Client: The target is a DNA-binding protein from Corynebacterium, possibly just one domain of it. Where does a nanobody sit on it?

Consultant: Mostly on loops, along with a short strand and one face of a helix. All structures and effects on binding here come from computation rather than experiment.

Client: Here is the target: MFHDDALNASSGQLSDRTSTRIRTCVATRERKPDRELLRVVESPEFPGVILPDPKRRMPGRGAWLTPSIDALDLAEQRRAFGRALRVSTTVDAGHVRTYLAENAGPDFCKED

And the starting nanobody, numbered sequentially rather than by an antibody scheme: EVQLVESGGGLVQAGGSLRLSCVASGIAVEDEYLAWYRQPPGNERDWVATIIFKITLYADSVKGRFTVSRDNAKNTLYLQMNSLEPEDTATYYCWDYTEAIWGQGTLVTVSS

Predicted starting complex, target first:
Amino acid sequence: MFHDDALNASSGQLSDRTSTRIRTCVATRERKPDRELLRVVESPEFPGVILPDPKRRMPGRGAWLTPSIDALDLAEQRRAFGRALRVSTTVDAGHVRTYLAENAGPDFCKED
Amino acid sequence: EVQLVESGGGLVQAGGSLRLSCVASGIAVEDEYLAWYRQPPGNERDWVATIIFKITLYADSVKGRFTVSRDNAKNTLYLQMNSLEPEDTATYYCWDYTEAIWGQGTLVTVSS
């Protein structure tokens, strides 16, 4: 289950002294620094298959997800990936689920 | 400068096996989003396989016969091709999604 309590305090901007980009979590609609989110993209080769992009290196349209199984479940329940990525077919987020289950640690981006 | 150099192509009889290599420089294959494509004579390039982290994806026409893998120590992407068919005849290219570059290609000819 995903709790909404900390995220509504975001006034639309999280300002700091670096080039922090604020993104909206596709599942919860919370606005967060992008370092706190997993970028996901549609597979270039398989319409509807969603891939994790933790290093933010895949070209094309992306969506941003709180990196938890609960947020993934919510995104699937709300069909949020299809809207965010402009996918008209059935969405398969199985690879994102596997990635999140295997990277249930604090640092899914692997930066210092 | 990022470069991808394919090798391992050649003439093989139907039912045979061949392993292609793609040696990368200027990038680490461990960190890259990579694919194999092929271009049959007189045709457009067709997608063959993709590797992103632990995720591997295959075109339906090669599933169960081809395996993509990496050797991070040699900075090399492989395509193991088994049970080759004349329809697998093509020039095979590796592709880096992030850098948007191709290798020069390696020719595979499968004789009946």

Round one mutates binder Y33R in CDR1 and F53Y in CDR2. What happens?

Consultant: Y33 hydrogen-bonds to target D53 and lies against it and M58, while F53 contacts target P54 and K55. The pair is predicted to destabilize the complex severely. No reliable pose emerges, and the two effects cannot be separated.

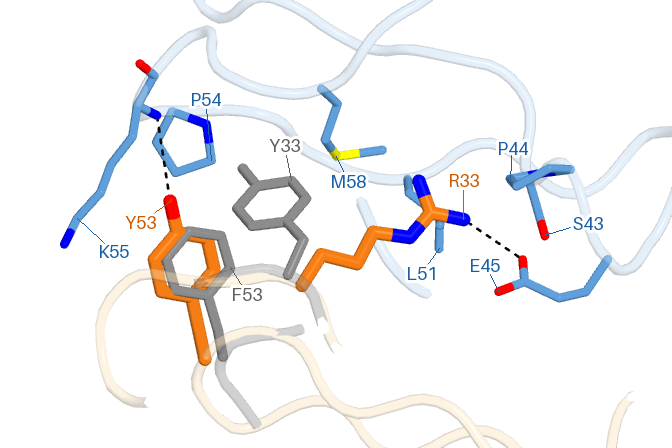
Y33R and F53Y near target E45, P54, K55 and M58, with old side chains gray, new ones orange and target residues blue. Each close-up shows one of several predicted models, with close polar atoms joined by dashes; the discussion ignores those that don't recur across predictions.

Client: What about D31H in CDR1 with I55V in CDR2?

Consultant: D31 forms a salt bridge with target K55, and I55 rests on target P52 and H95. Predicted binding is far weaker. The pose is uncertain, though losing a charge pair and trimming a hydrophobic contact could both matter.

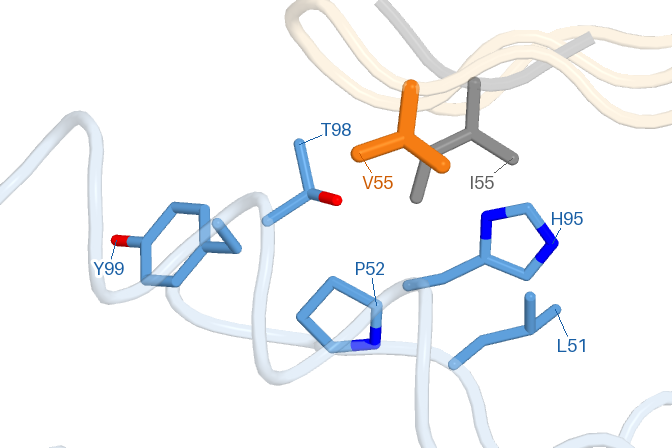
I55V near target L51, P52 and H95.

Client: And Y33W with F53R?

Consultant: These replace the rings lying against target D53, M58, P54 and K55. The modelled interface deteriorates sharply, leaving no dependable pose. Tryptophan may be too bulky, or arginine may repel target K55.

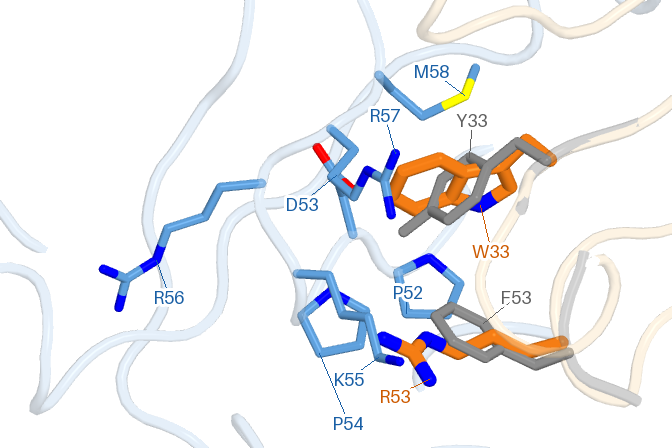
Y33W and F53R, laid onto the earlier pose, near target D53, P54, K55 and M58.

Client: How does D31T fare?

Consultant: It replaces the acid paired with target K55 and is predicted to be deleterious. Threonine only grazes target K55 and R57, although binder I52 gains contact with target M58. A short, uncharged side chain probably serves this basic loop less well.

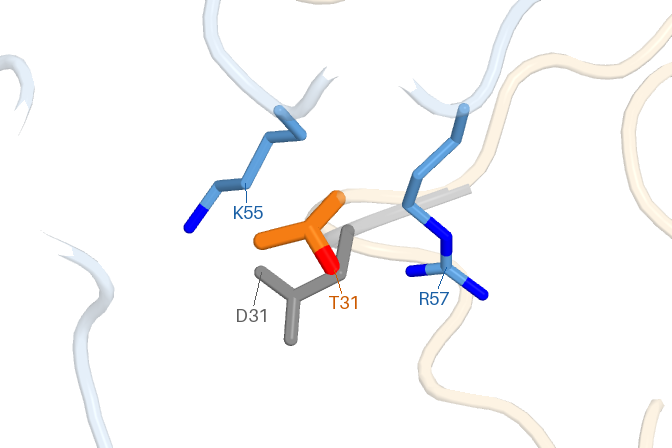
D31T near target K55 and R57.

Client: Suppose D31E comes with T98I in CDR3?

Consultant: D31 has its bridge, while binder T98 touches target R57 and hydrogen-bonds to its backbone. This variant is expected to be a weaker binder. E31 makes a backbone hydrogen bond with R57 instead of the bridge, and I98 keeps the packing but not the bond. Either loss could be responsible.

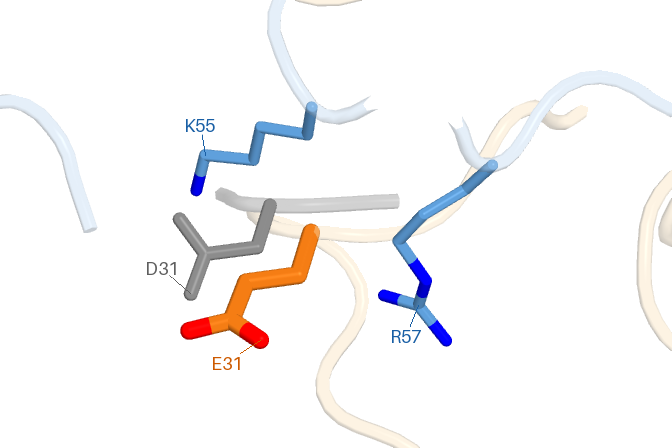
D31E near target K55 and R57.

Client: What does Y33L do?

Consultant: It removes the tyrosine that meets target D53 and M58, and predicted binding is weaker. The pose is too uncertain to read, but leucine lacks both the flat ring and the hydroxyl.

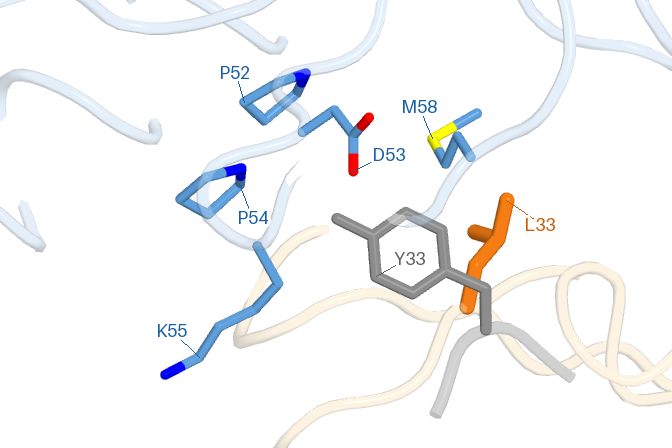
Y33L near target D53 and M58.

Client: And I55V by itself?

Consultant: I55 sits on target P52 and H95, and shortening it is predicted to be strongly deleterious. No trustworthy pose remains. One methyl group apparently matters, which suggests a close fit.

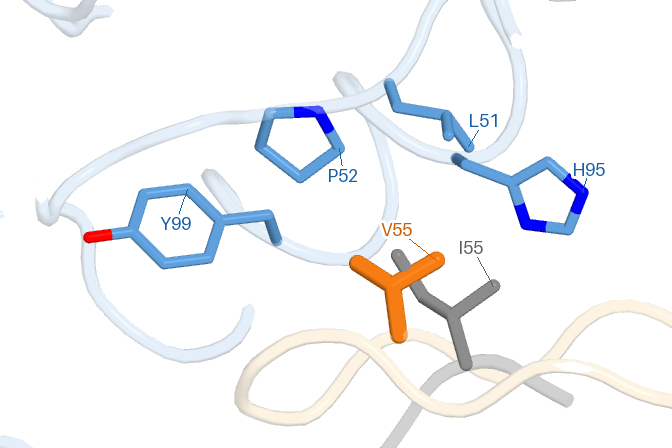
I55V near target L51, P52, H95 and Y99.

Client: What about I55R?

Consultant: The same contact with target P52 and H95 is at stake. The modelled interface deteriorates badly, again without a clear pose. A long, charged chain probably suits this largely nonpolar spot poorly.

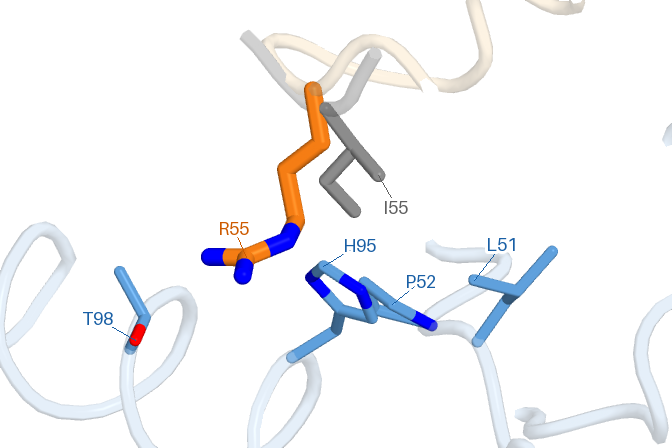
I55R, laid onto the earlier pose, near target L51, P52 and H95.

Client: How about I52Y in CDR2?

Consultant: I52 only brushes target L51, P52 and M58. The mutation is predicted to stabilize the complex, so this design becomes the template for further mutations. Y52 lies against target D53 and M58 and hydrogen-bonds to D53, probably filling underused space. Binder Y33 trades target D53 for P44, L51 and a hydrogen bond to E45, while binder Y37 loses its bond to E45.

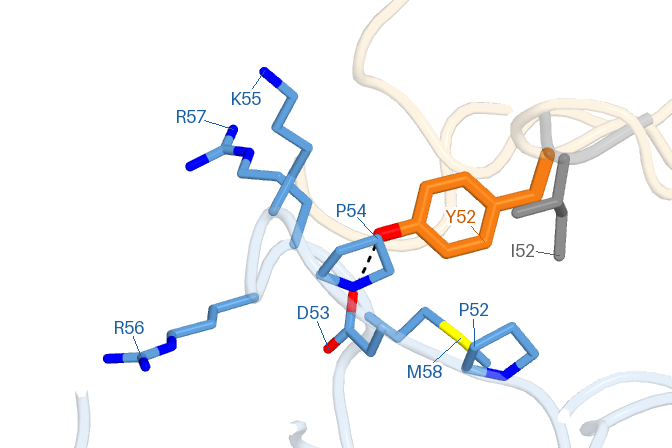
I52Y near target P52, D53 and M58.

Client: What follows from K54H, also in CDR2?

Consultant: In the template, K54 forms a salt bridge with target E102. The variant is expected to be a much weaker binder. Histidine scarcely reaches target T98 and E102, and being shorter and mostly uncharged, it probably cannot stand in for lysine.

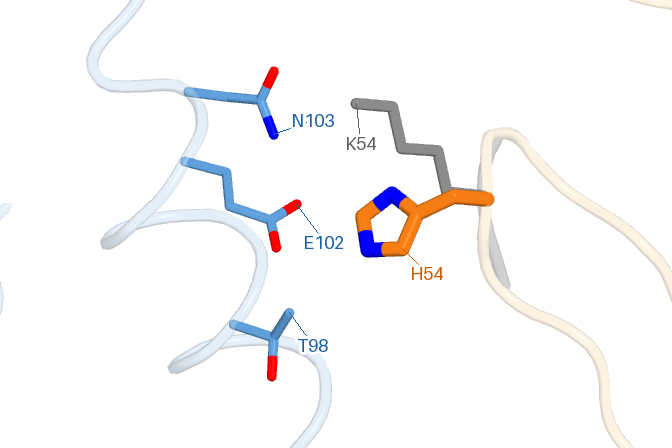
K54H near target T98 and E102.

Client: And F53L?

Consultant: Binder F53 now contacts only target P54. With leucine, predicted binding is stronger, and the mutation joins I52Y in the template. L53 touches both target P54 and K55, perhaps because a smaller, branched side chain settles more easily against the loop.

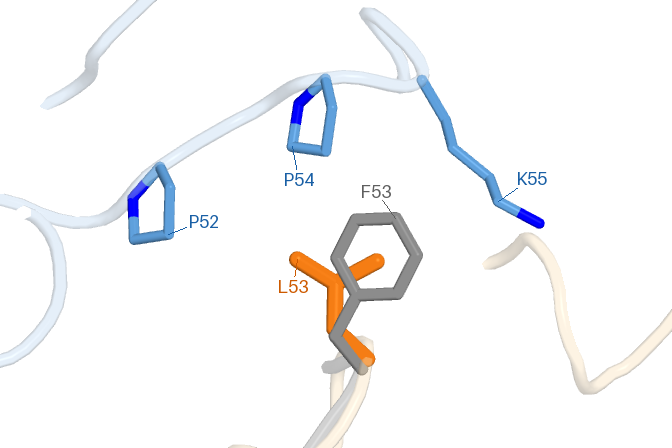
F53L near target P52, P54 and K55.

Client: What does Y97L do in CDR3?

Consultant: Y97 leans on target P44 and P59 and hydrogen-bonds to E45. The change is predicted to be neutral, so the template stays. Leucine keeps both prolines and adds target M58. Binder Y37 regains its bond to E45, while Y52 loses hydrogen bonds, so gains and losses may cancel.

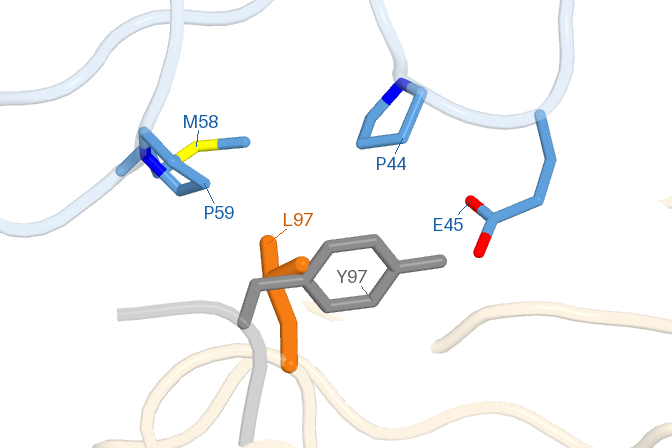
Y97L near target P44, E45, M58 and P59.

Client: What about Y33R on this template?

Consultant: Y33 now contacts target P44, E45, L51 and M58, with a hydrogen bond to E45. Arginine is predicted to destabilize the complex greatly. It forms a salt bridge with E45, but otherwise retains only M58, and binder T98 and E99 lose their polar links to target R57. The charge pair apparently cannot replace the ring's broad packing.

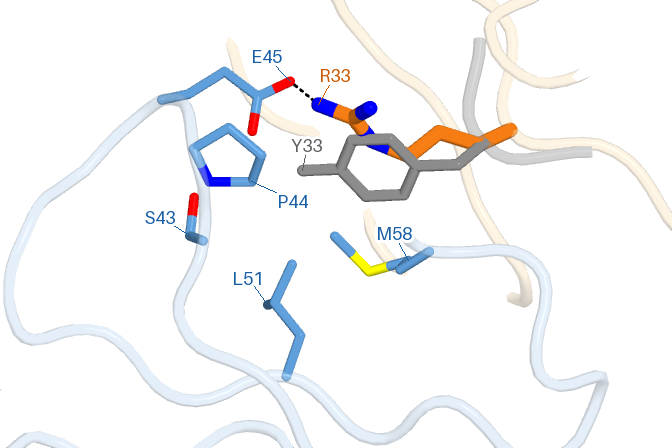
Y33R near target P44, E45, L51 and M58.

Client: And Y97L together with T98F?

Consultant: Y97 meets target P44, E45 and P59, and binder T98 bonds to the backbone of target R57. The modelled interface improves, and both mutations enter the template. L97 covers target M58 and P59, while F98 lies against R57 and M58. Since Y97L alone is neutral, the new ring probably supplies the gain, though it may depend on the leucine. Meanwhile, binder Y52 shifts from target D53 to L51 and the backbone of P52, and binder D31 loses its bridge.

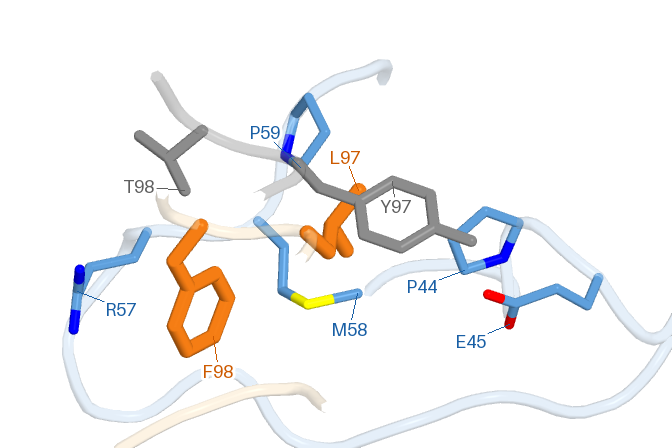
Y97L and T98F near target P44, R57, M58 and P59.

Client: How does F98Y compare?

Consultant: F98 rests on target R57 and M58. Predicted binding is essentially unchanged, and phenylalanine stays. Tyrosine makes the same contacts, suggesting that the ring matters more than the hydroxyl.

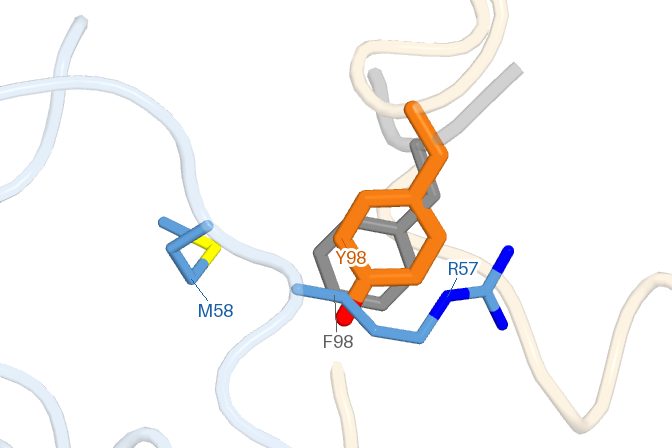
F98Y near target R57 and M58.

Client: And D31R?

Consultant: D31 now hardly touches target K55 and R57. Reversing its charge is predicted to be neutral, leaving the template as it is. Arginine makes a backbone hydrogen bond with R57. With the bridge already gone, there is probably little to lose here.

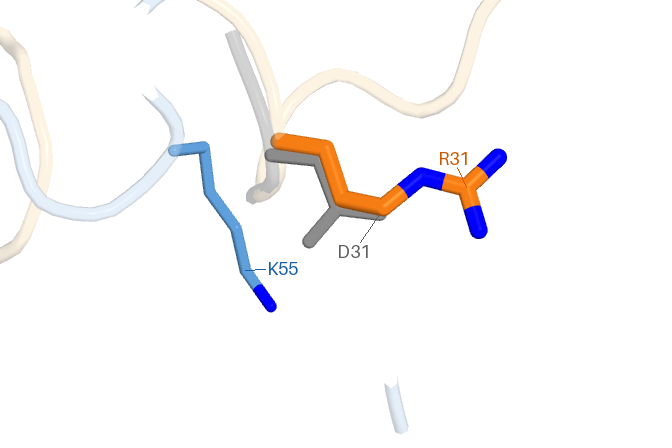
D31R near target K55.

Client: Which design comes out best overall?

Consultant: The one carrying I52Y, F53L, Y97L and T98F. Its interface is modelled with confidence, and it is expected to be a far stronger binder than the starting nanobody.

Its sequence is: EVQLVESGGGLVQAGGSLRLSCVASGIAVEDEYLAWYRQPPGNERDWVATIYLKITLYADSVKGRFTVSRDNAKNTLYLQMNSLEPEDTATYYCWDLFEAIWGQGTLVTVSS

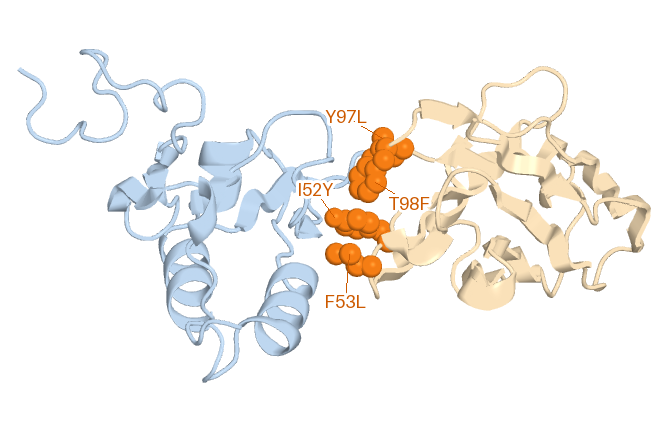
The final complex, with the target pale blue, the binder pale orange and side chains that differ from the start as orange spheres.

Client: So what does this target want from a binder?

Consultant: The predictions favor close hydrophobic packing flanked by charge pairs. Binder Y33 spans target P44, E45, L51 and M58, and Y52 adds a ring against target L51. Binder I55 fits target L51, P52 and H95, while leucine, which ends up against target Y99, is preferred to phenylalanine at binder position 53. In CDR3, they favor an aromatic ring at 98 against target R57 and M58, with leucine beside it at 97.

Among the charges, binder K54 should keep its bridge to target E102. Binder E32 and E99 also pair with target R57, and binder Y37 and T50 hydrogen-bond to target E45, though none of these four is varied.

The predictions disfavor arginine or leucine at binder position 33, valine or arginine at 55, and histidine at 54. The acid at 31 seems worth protecting only while it reaches target K55.